Target, a Bacillaceae peptidase (possibly a single domain): MKLKSKLGGMLLSFVLVFTIFQSTASAYNKTGWRFAGTSFISYKWGASLKDGVIKTGWTNAASAWRTSTKDNVRFFYDSKSVNYLTRFTDADSSYYGKMLTTTNSNKMVTKFEGFENDNAVKVSSVAKSTGVHELGHSLGLDHVSGTSIMNSSRDRTKITTPQTDDLNGIKSIYGFKF

Starting minibinder: SIVKELLKQVEESKDPKTKRELVDEIGKLIAEDPSAEDELDDEELALLFEYAFEYASDADKFFKSFPNGDLLSE

A model of the two together, with the target as the first chain:
Amino acid sequence: MKLKSKLGGMLLSFVLVFTIFQSTASAYNKTGWRFAGTSFISYKWGASLKDGVIKTGWTNAASAWRTSTKDNVRFFYDSKSVNYLTRFTDADSSYYGKMLTTTNSNKMVTKFEGFENDNAVKVSSVAKSTGVHELGHSLGLDHVSGTSIMNSSRDRTKITTPQTDDLNGIKSIYGFKF
Amino acid sequence: SIVKELLKQVEESKDPKTKRELVDEIGKLIAEDPSAEDELDDEELALLFEYAFEYASDADKFFKSFPNGDLLSE
């Protein structure tokens, strides 16, 4: 972030700003879509999703995005929503989750459906981590390496919330200042 | 509608091979005529997509037949 620019002190300020930019500019990737607005993004449960680890994980994932973005991104339950959060079963446990995102011609999200693989997702921390990742896809974040919820190789028991890089990505897509 | 009827048969079947054949047939119908997707309401579509991940012979091919969706996996 630009902290200060002035010709006489520019070397020290430039070095600090350059170091900060190098640290923050190396990760997040964008899918190319976004929501038109993020203050109230509704969802409801898929028909096959029962109470349990995955439903709790989705609920906690929605809360994590709300908390981490200081209420700038709010996913909320609404039984009238066209957006679904649900589960599937795939015995090939190489995938934890999937996000199907539908966009209009302006690349604005009009519908999404998130899925967690109940063959791979057995504990609440993994369910939350997977949910935050898939909701990140709906917001317009793509896969990266490093410390990020969008890193497919992350430890899902340890990284369960948006990280600094993920929040920088959201700020870049939506123009937020939180 | 034919897509709604096939979806009902997927739901009612207890045989995974039969479910796969029915899901693959739905995918083929939508690939041949994308407007066939409009026969399903949002709840039916969400259920179909759960079945596609579980039973389709080639889930990636199934989802590519949907003209407006982008599927990301992790």

Every structure and shift in binding described here is computed rather than measured.

## Candidate 1

Problem: Is the binder predicted to be worse after E50→H + L72→T than its parent, the starting design?

Solution: Yes, predicted binding is worse. In the parent, binder E50 hydrogen-bonds to target S48 and T86, while binder L72 rests against target W33 and H137. The candidate cannot be placed reliably, so its contacts are unknown and neither change can be singled out.

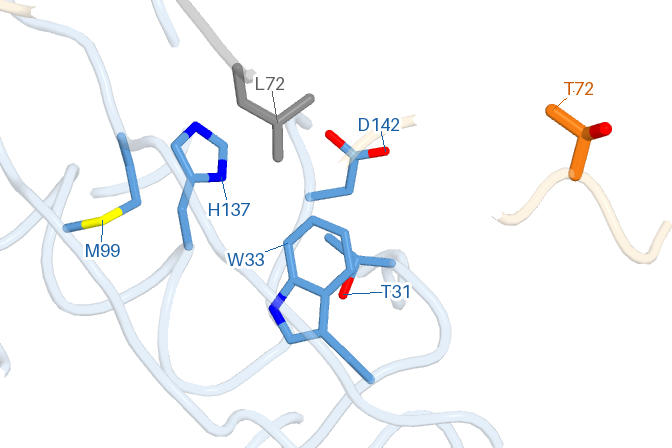
L72→T is overlaid on the parent's pose near target W33, M99 and H137, with the old side chain gray, the new one orange and target residues blue. These views use one predicted model apiece and draw its polar contacts as dashes; the text goes by what most predictions agree on, which may be fewer bonds.

## Candidate 2

Problem: In what direction, if any, does F53→Q + S73→D move predicted binding?

Solution: Downward, so the parent stays. Binder F53 reaches from a helix to target F88, K98 and F115, and binder S73 hydrogen-bonds to that same lysine. Losing an aromatic ring among nonpolar neighbours could be costly, but there is no dependable model of the new complex to show it.

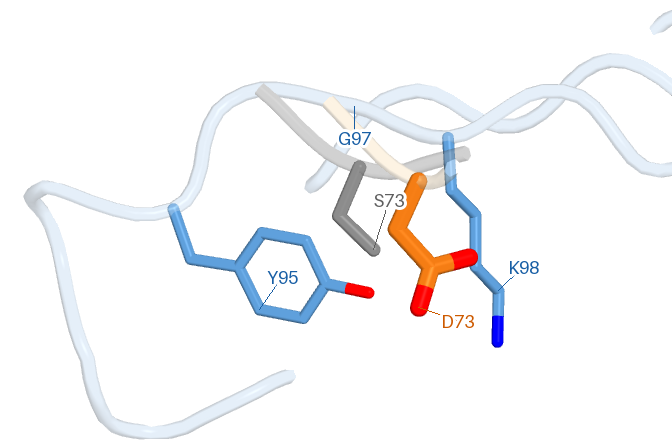
S73→D is shown beside target Y95, G97 and K98.

## Candidate 3

Problem: How should E50→P + L72→F rank against the parent in predicted binding?

Solution: Below it. Proline cannot make the side-chain hydrogen bonds of binder E50 and may distort its helix. Phenylalanine adds bulk where the binder's terminal strand meets target W33 and H137. Either might hurt, though the candidate's placement is too uncertain to tell.

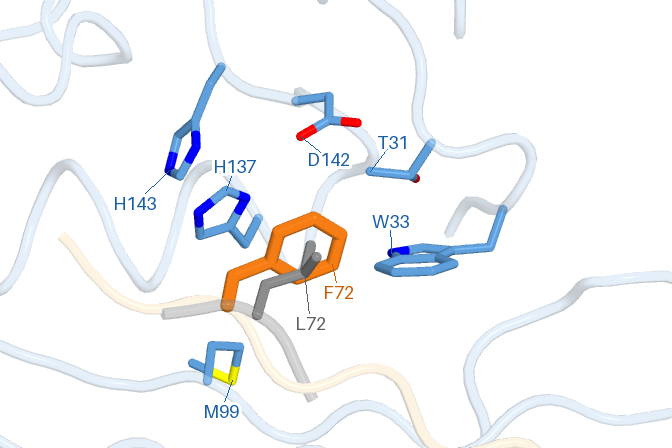
L72→F is shown near target W33, M99, H137 and D142.

## Candidate 4

Problem: Consider E43→D + L72→V. Does it raise, lower or preserve predicted binding?

Solution: It roughly preserves it, and the parent stays. On the binder's helix, D43 keeps the backbone hydrogen bond to target Y84, bonds further with it and forms a salt bridge to target K44. Binder V72 retains leucine's contacts with target W33, H137 and M99. Losses elsewhere, including binder E74's backbone bond to target Y96, may offset the gains.

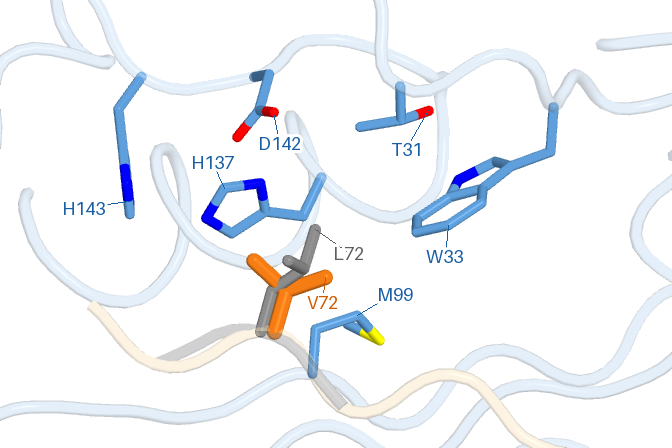
L72→V is shown among target W33, M99 and H137.

## Candidate 5

Problem: Is A46→R + D70→Y a predicted gain in affinity?

Solution: No, computed affinity falls. Binder A46 sits against target Y84, where a long, charged arginine may not fit. Binder D70 touches target W33 and pairs with the backbone of target T101. Both replacements are bulkier, but without a trustworthy structure, crowding remains a guess.

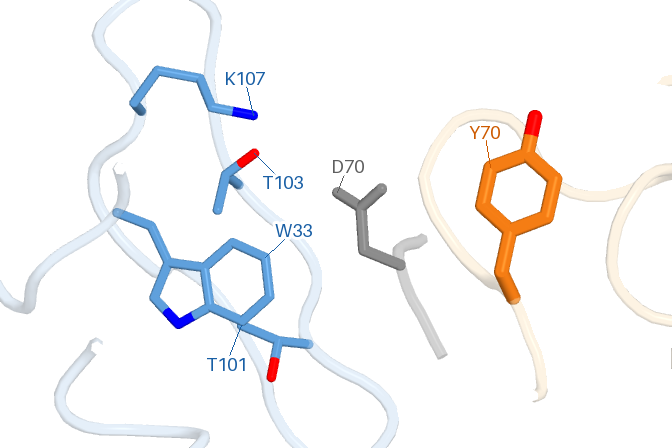
D70→Y is overlaid on the parent's pose near target W33, T101 and T103.

## Candidate 6

Problem: Does S73→D + E74→H undermine the parent's modelled binding?

Solution: Yes, it does. The binder's last residue, E74, forms salt bridges with target R154 and R156, which a mostly neutral histidine is unlikely to replace. Binder S73→D, beside target Y95 and K98, again appears in a weaker candidate, but never alone. The new contacts are unresolved.

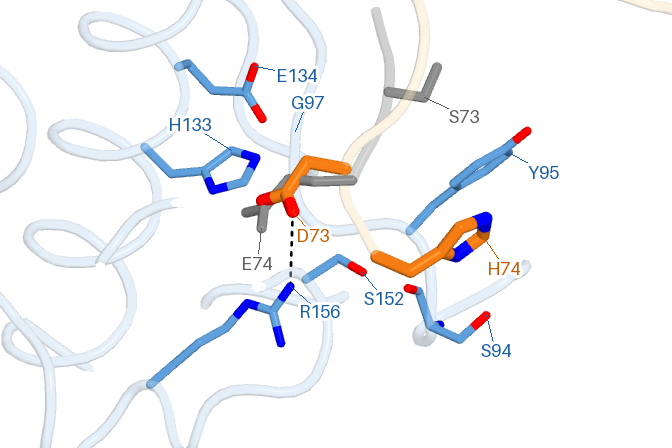
S73→D + E74→H is shown with target Y95, H133, E134 and R156.

## Candidate 7

Problem: Is the binder predicted to be worse than the parent after G69→M + D70→T?

Solution: No, predicted binding is far better, and this becomes the parent. Binder G69 only grazes target L100, T101 and T102, whereas M69 lays a hydrophobic side chain against L100. Binder T70 keeps the contact with target W33 and the backbone bond to target T101. Methionine may bury more nonpolar surface, and threonine suits a strand better than aspartate, but their contributions cannot be separated.

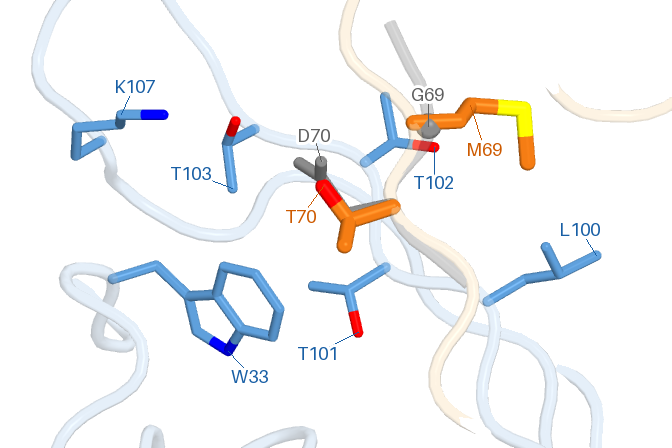
G69→M + D70→T is shown against target W33, L100, T101 and T102.

## Candidate 8

Problem: In what direction, if any, does E50→D + L71→T move predicted binding?

Solution: Sharply downward. A shorter acid at binder position 50 may fall short of target S48 and T86. Threonine offers less nonpolar surface than binder L71, which lies against target K98 and L100. Both ideas rest on the parent, since the candidate finds no convincing placement.

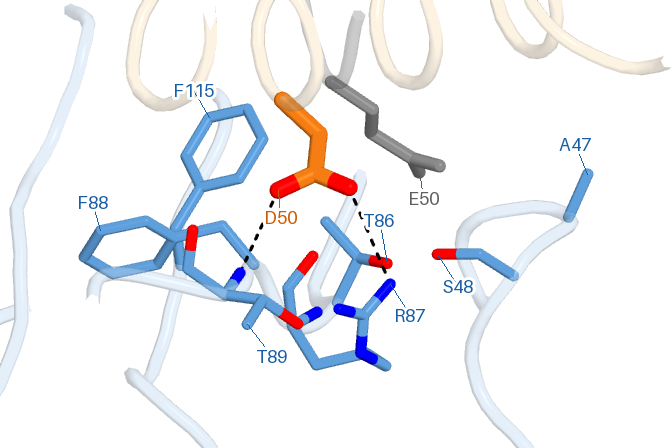
E50→D is shown near target S48, T86, R87 and F115.

## Candidate 9

Problem: How should F53→R + L72→P rank against the parent in predicted binding?

Solution: Far below it. Binder L72 pairs with the backbone of target M99, and proline, which lacks an amide hydrogen, tends to disrupt such pairing. Binder R53 would bring positive charge toward target K98 and its aromatic neighbours. These are inferences, as the bound arrangement is uncertain.

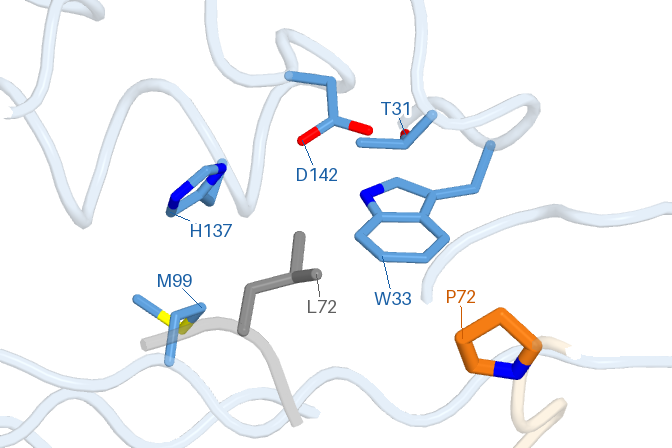
L72→P is overlaid on the parent's pose beside target W33, M99 and H137.

## Candidate 10

Problem: Consider E50→D + M69→I. Does it raise, lower or preserve predicted binding?

Solution: It lowers it greatly. Branched isoleucine may not meet target L100 as the binder's flexible M69 does. E50→D again accompanies a large drop, suggesting that reach toward target S48 and T86 matters. Neither change is tested alone, and no reliable structure settles the matter.

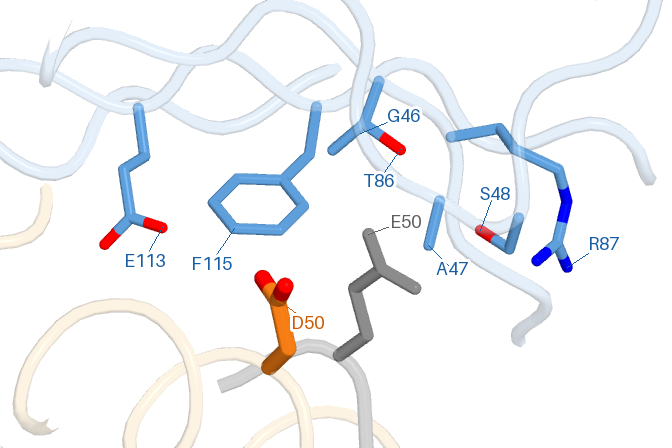
E50→D is shown with target S48, T86, E113 and F115.

## Candidate 11

Problem: Is L72→N + E74→D a predicted gain in affinity?

Solution: Yes, computed affinity improves, and both changes carry forward. Binder N72 gives up target W33 but still touches target H137 and pairs with target M99. Binder D74 keeps the salt bridges to target R154 and R156 and adds a backbone hydrogen bond to target E134, although their like charges remain close. The shorter acid may seat the terminus better. Elsewhere, binder F53 gains contact with target L100.

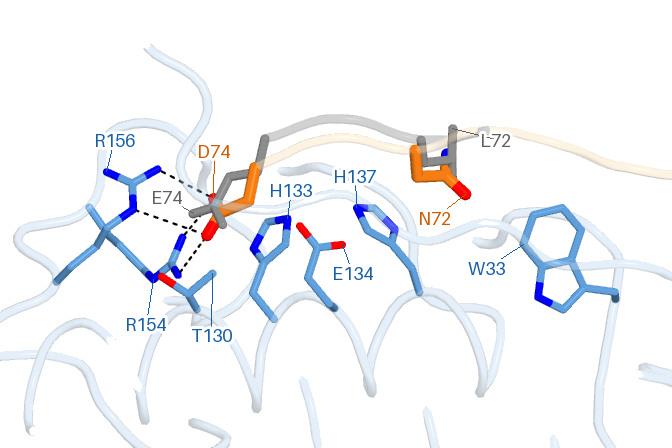
L72→N + E74→D is shown among target W33, E134, H137, R154 and R156.

## Candidate 12

Problem: Does N68→G + N72→H undermine the parent's modelled binding?

Solution: No, it keeps pace, but does not replace the parent. In the binder's loop, G68 preserves the backbone bond to target T103. Binder H72 regains target W33 and hydrogen-bonds to target D142. Meanwhile binder E54 loses its bonds to target R87 and T89, perhaps cancelling the benefit.

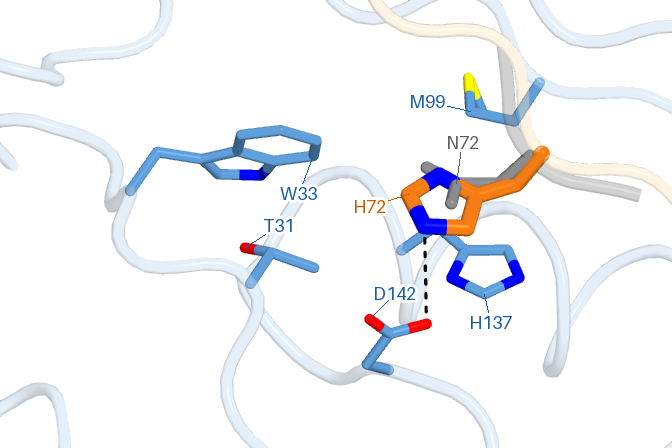
N72→H is shown near target W33, H137 and D142.

## Candidate 13

Problem: Is the binder predicted to be worse than the parent after M69→G + N72→T?

Solution: Yes, predicted binding is worse. Without its side chain, binder position 69 again only brushes target L100. Binder T72 keeps asparagine's contacts and adds a hydrogen bond to the backbone of target M99. The missing methionine is therefore the likelier cause, though binder F53 and E54 also lose contacts.

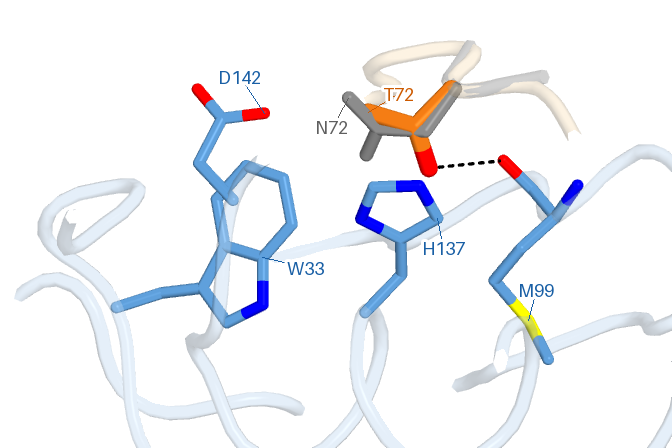
N72→T is shown beside target W33, M99 and H137.

## Candidate 14

Problem: In what direction, if any, does E50→N + D74→L move predicted binding?

Solution: Steeply downward. Binder L74 finds target Y95 but forfeits the salt bridges to target R154 and R156 and the backbone pairing with target Y96 and G97. Binder N50 loses the hydrogen bond to target S48 and hardly reaches the surface. Removing both acids probably loosens helix and terminus together.

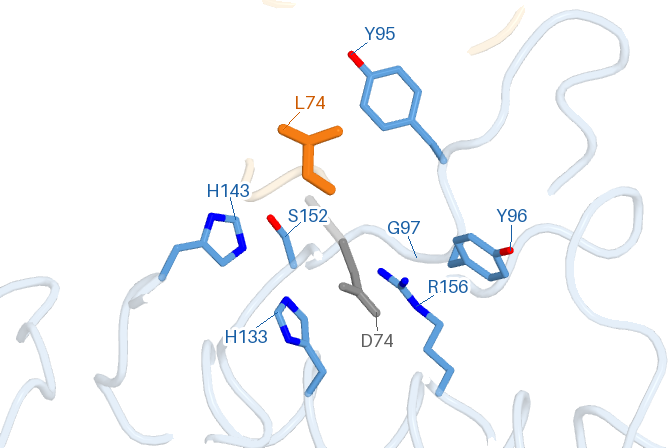
D74→L is shown with target Y95, G97, H133 and R156.

## Candidate 15

Problem: How should F49→V + E54→K rank against the parent in predicted binding?

Solution: Far below it. Binder F49 leans on target L100, while the smaller V49 touches target F115 instead. Binder E54 forms a salt bridge with target R87 and contacts target F88 and T89, but K54 has no lasting partner. Charge repulsion and poorer hydrophobic cover could both contribute.

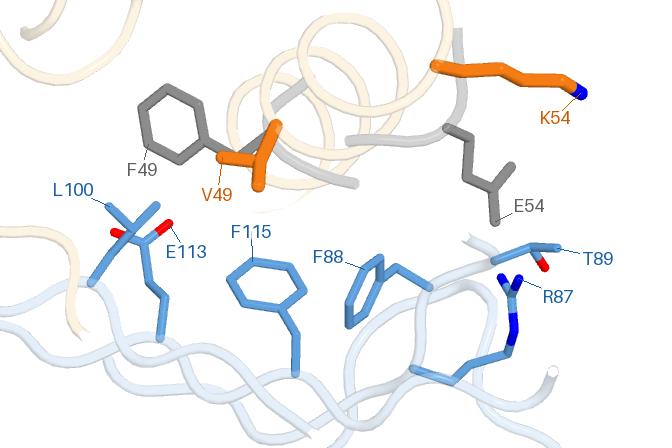
F49→V + E54→K is shown near target R87, T89, L100 and F115.

## Candidate 16

Problem: Consider A46→V + N68→G. Does it raise, lower or preserve predicted binding?

Solution: It raises it greatly, and both changes are kept. Binder V46 meets target Y84 as alanine does, and binder G68 retains the backbone bond to target T103. Binder E43 gains contact with target A47, while binder D42 and E54 lose salt bridges, so the contacts do not explain so large a gain. Valine may cover the tyrosine more fully, but its effect is not isolated.

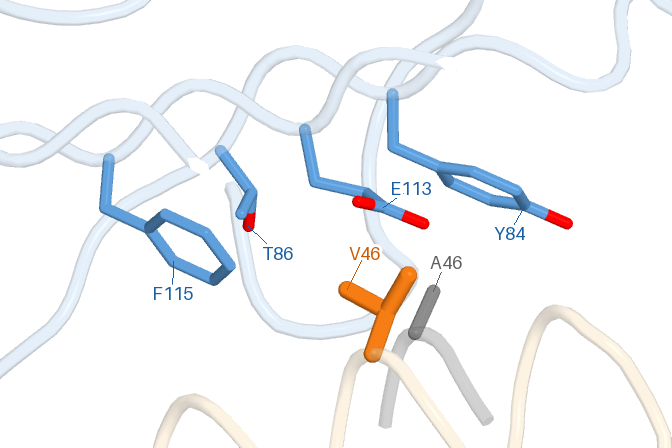
A46→V is shown beside target Y84, T86, E113 and F115.

## What the target wants

The best design is candidate 16, predicted to bind far better than the start. It carries A46→V + N68→G + G69→M + D70→T + L72→N + E74→D.

Final sequence: SIVKELLKQVEESKDPKTKRELVDEIGKLIAEDPSAEDELDDEELVLLFEYAFEYASDADKFFKSFPGMTLNSD

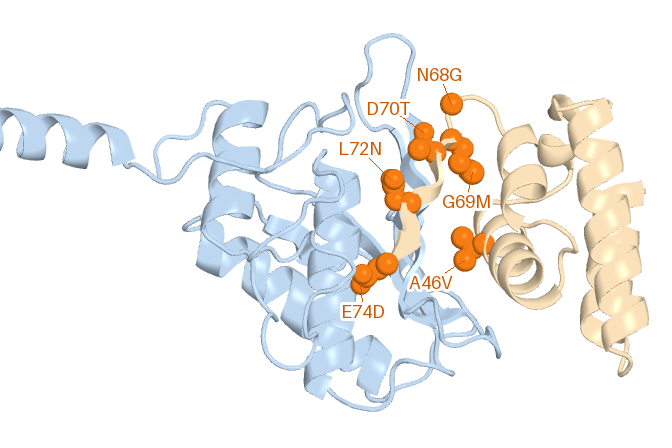
The final complex shows the target in pale blue and the binder in pale orange, with side chains that differ from the start as orange spheres.

The predictions favor a binder whose residues 68 to 74 pair backbone to backbone with target T103, T101, M99, G97 and Y96. This stretch ends best in an acid, here D74, facing target R154 and R156. Along it, binder T70 meets target W33, and the small, polar binder S73 bonds to target K98. Binder position 72 appears tolerant, with leucine, valine, asparagine and histidine all occurring in competitive designs.

They also favor hydrophobic cover for target L100, supplied by binder F49, F53, F63, M69 and L71. On the binder's helix, the preferred pattern is a compact nonpolar residue at 46 against target Y84, an aromatic ring at 53 beside target F88 and F115, and glutamate at 50 reaching target S48 and T86.

The predictions discourage replacing binder E50, removing the terminal acid, placing proline in the helix or strand, trimming the hydrophobic cluster, putting aspartate at 73, or adding positive charge at 46, 53 or 54. Because every change comes paired with another, these preferences remain inferences about individual positions.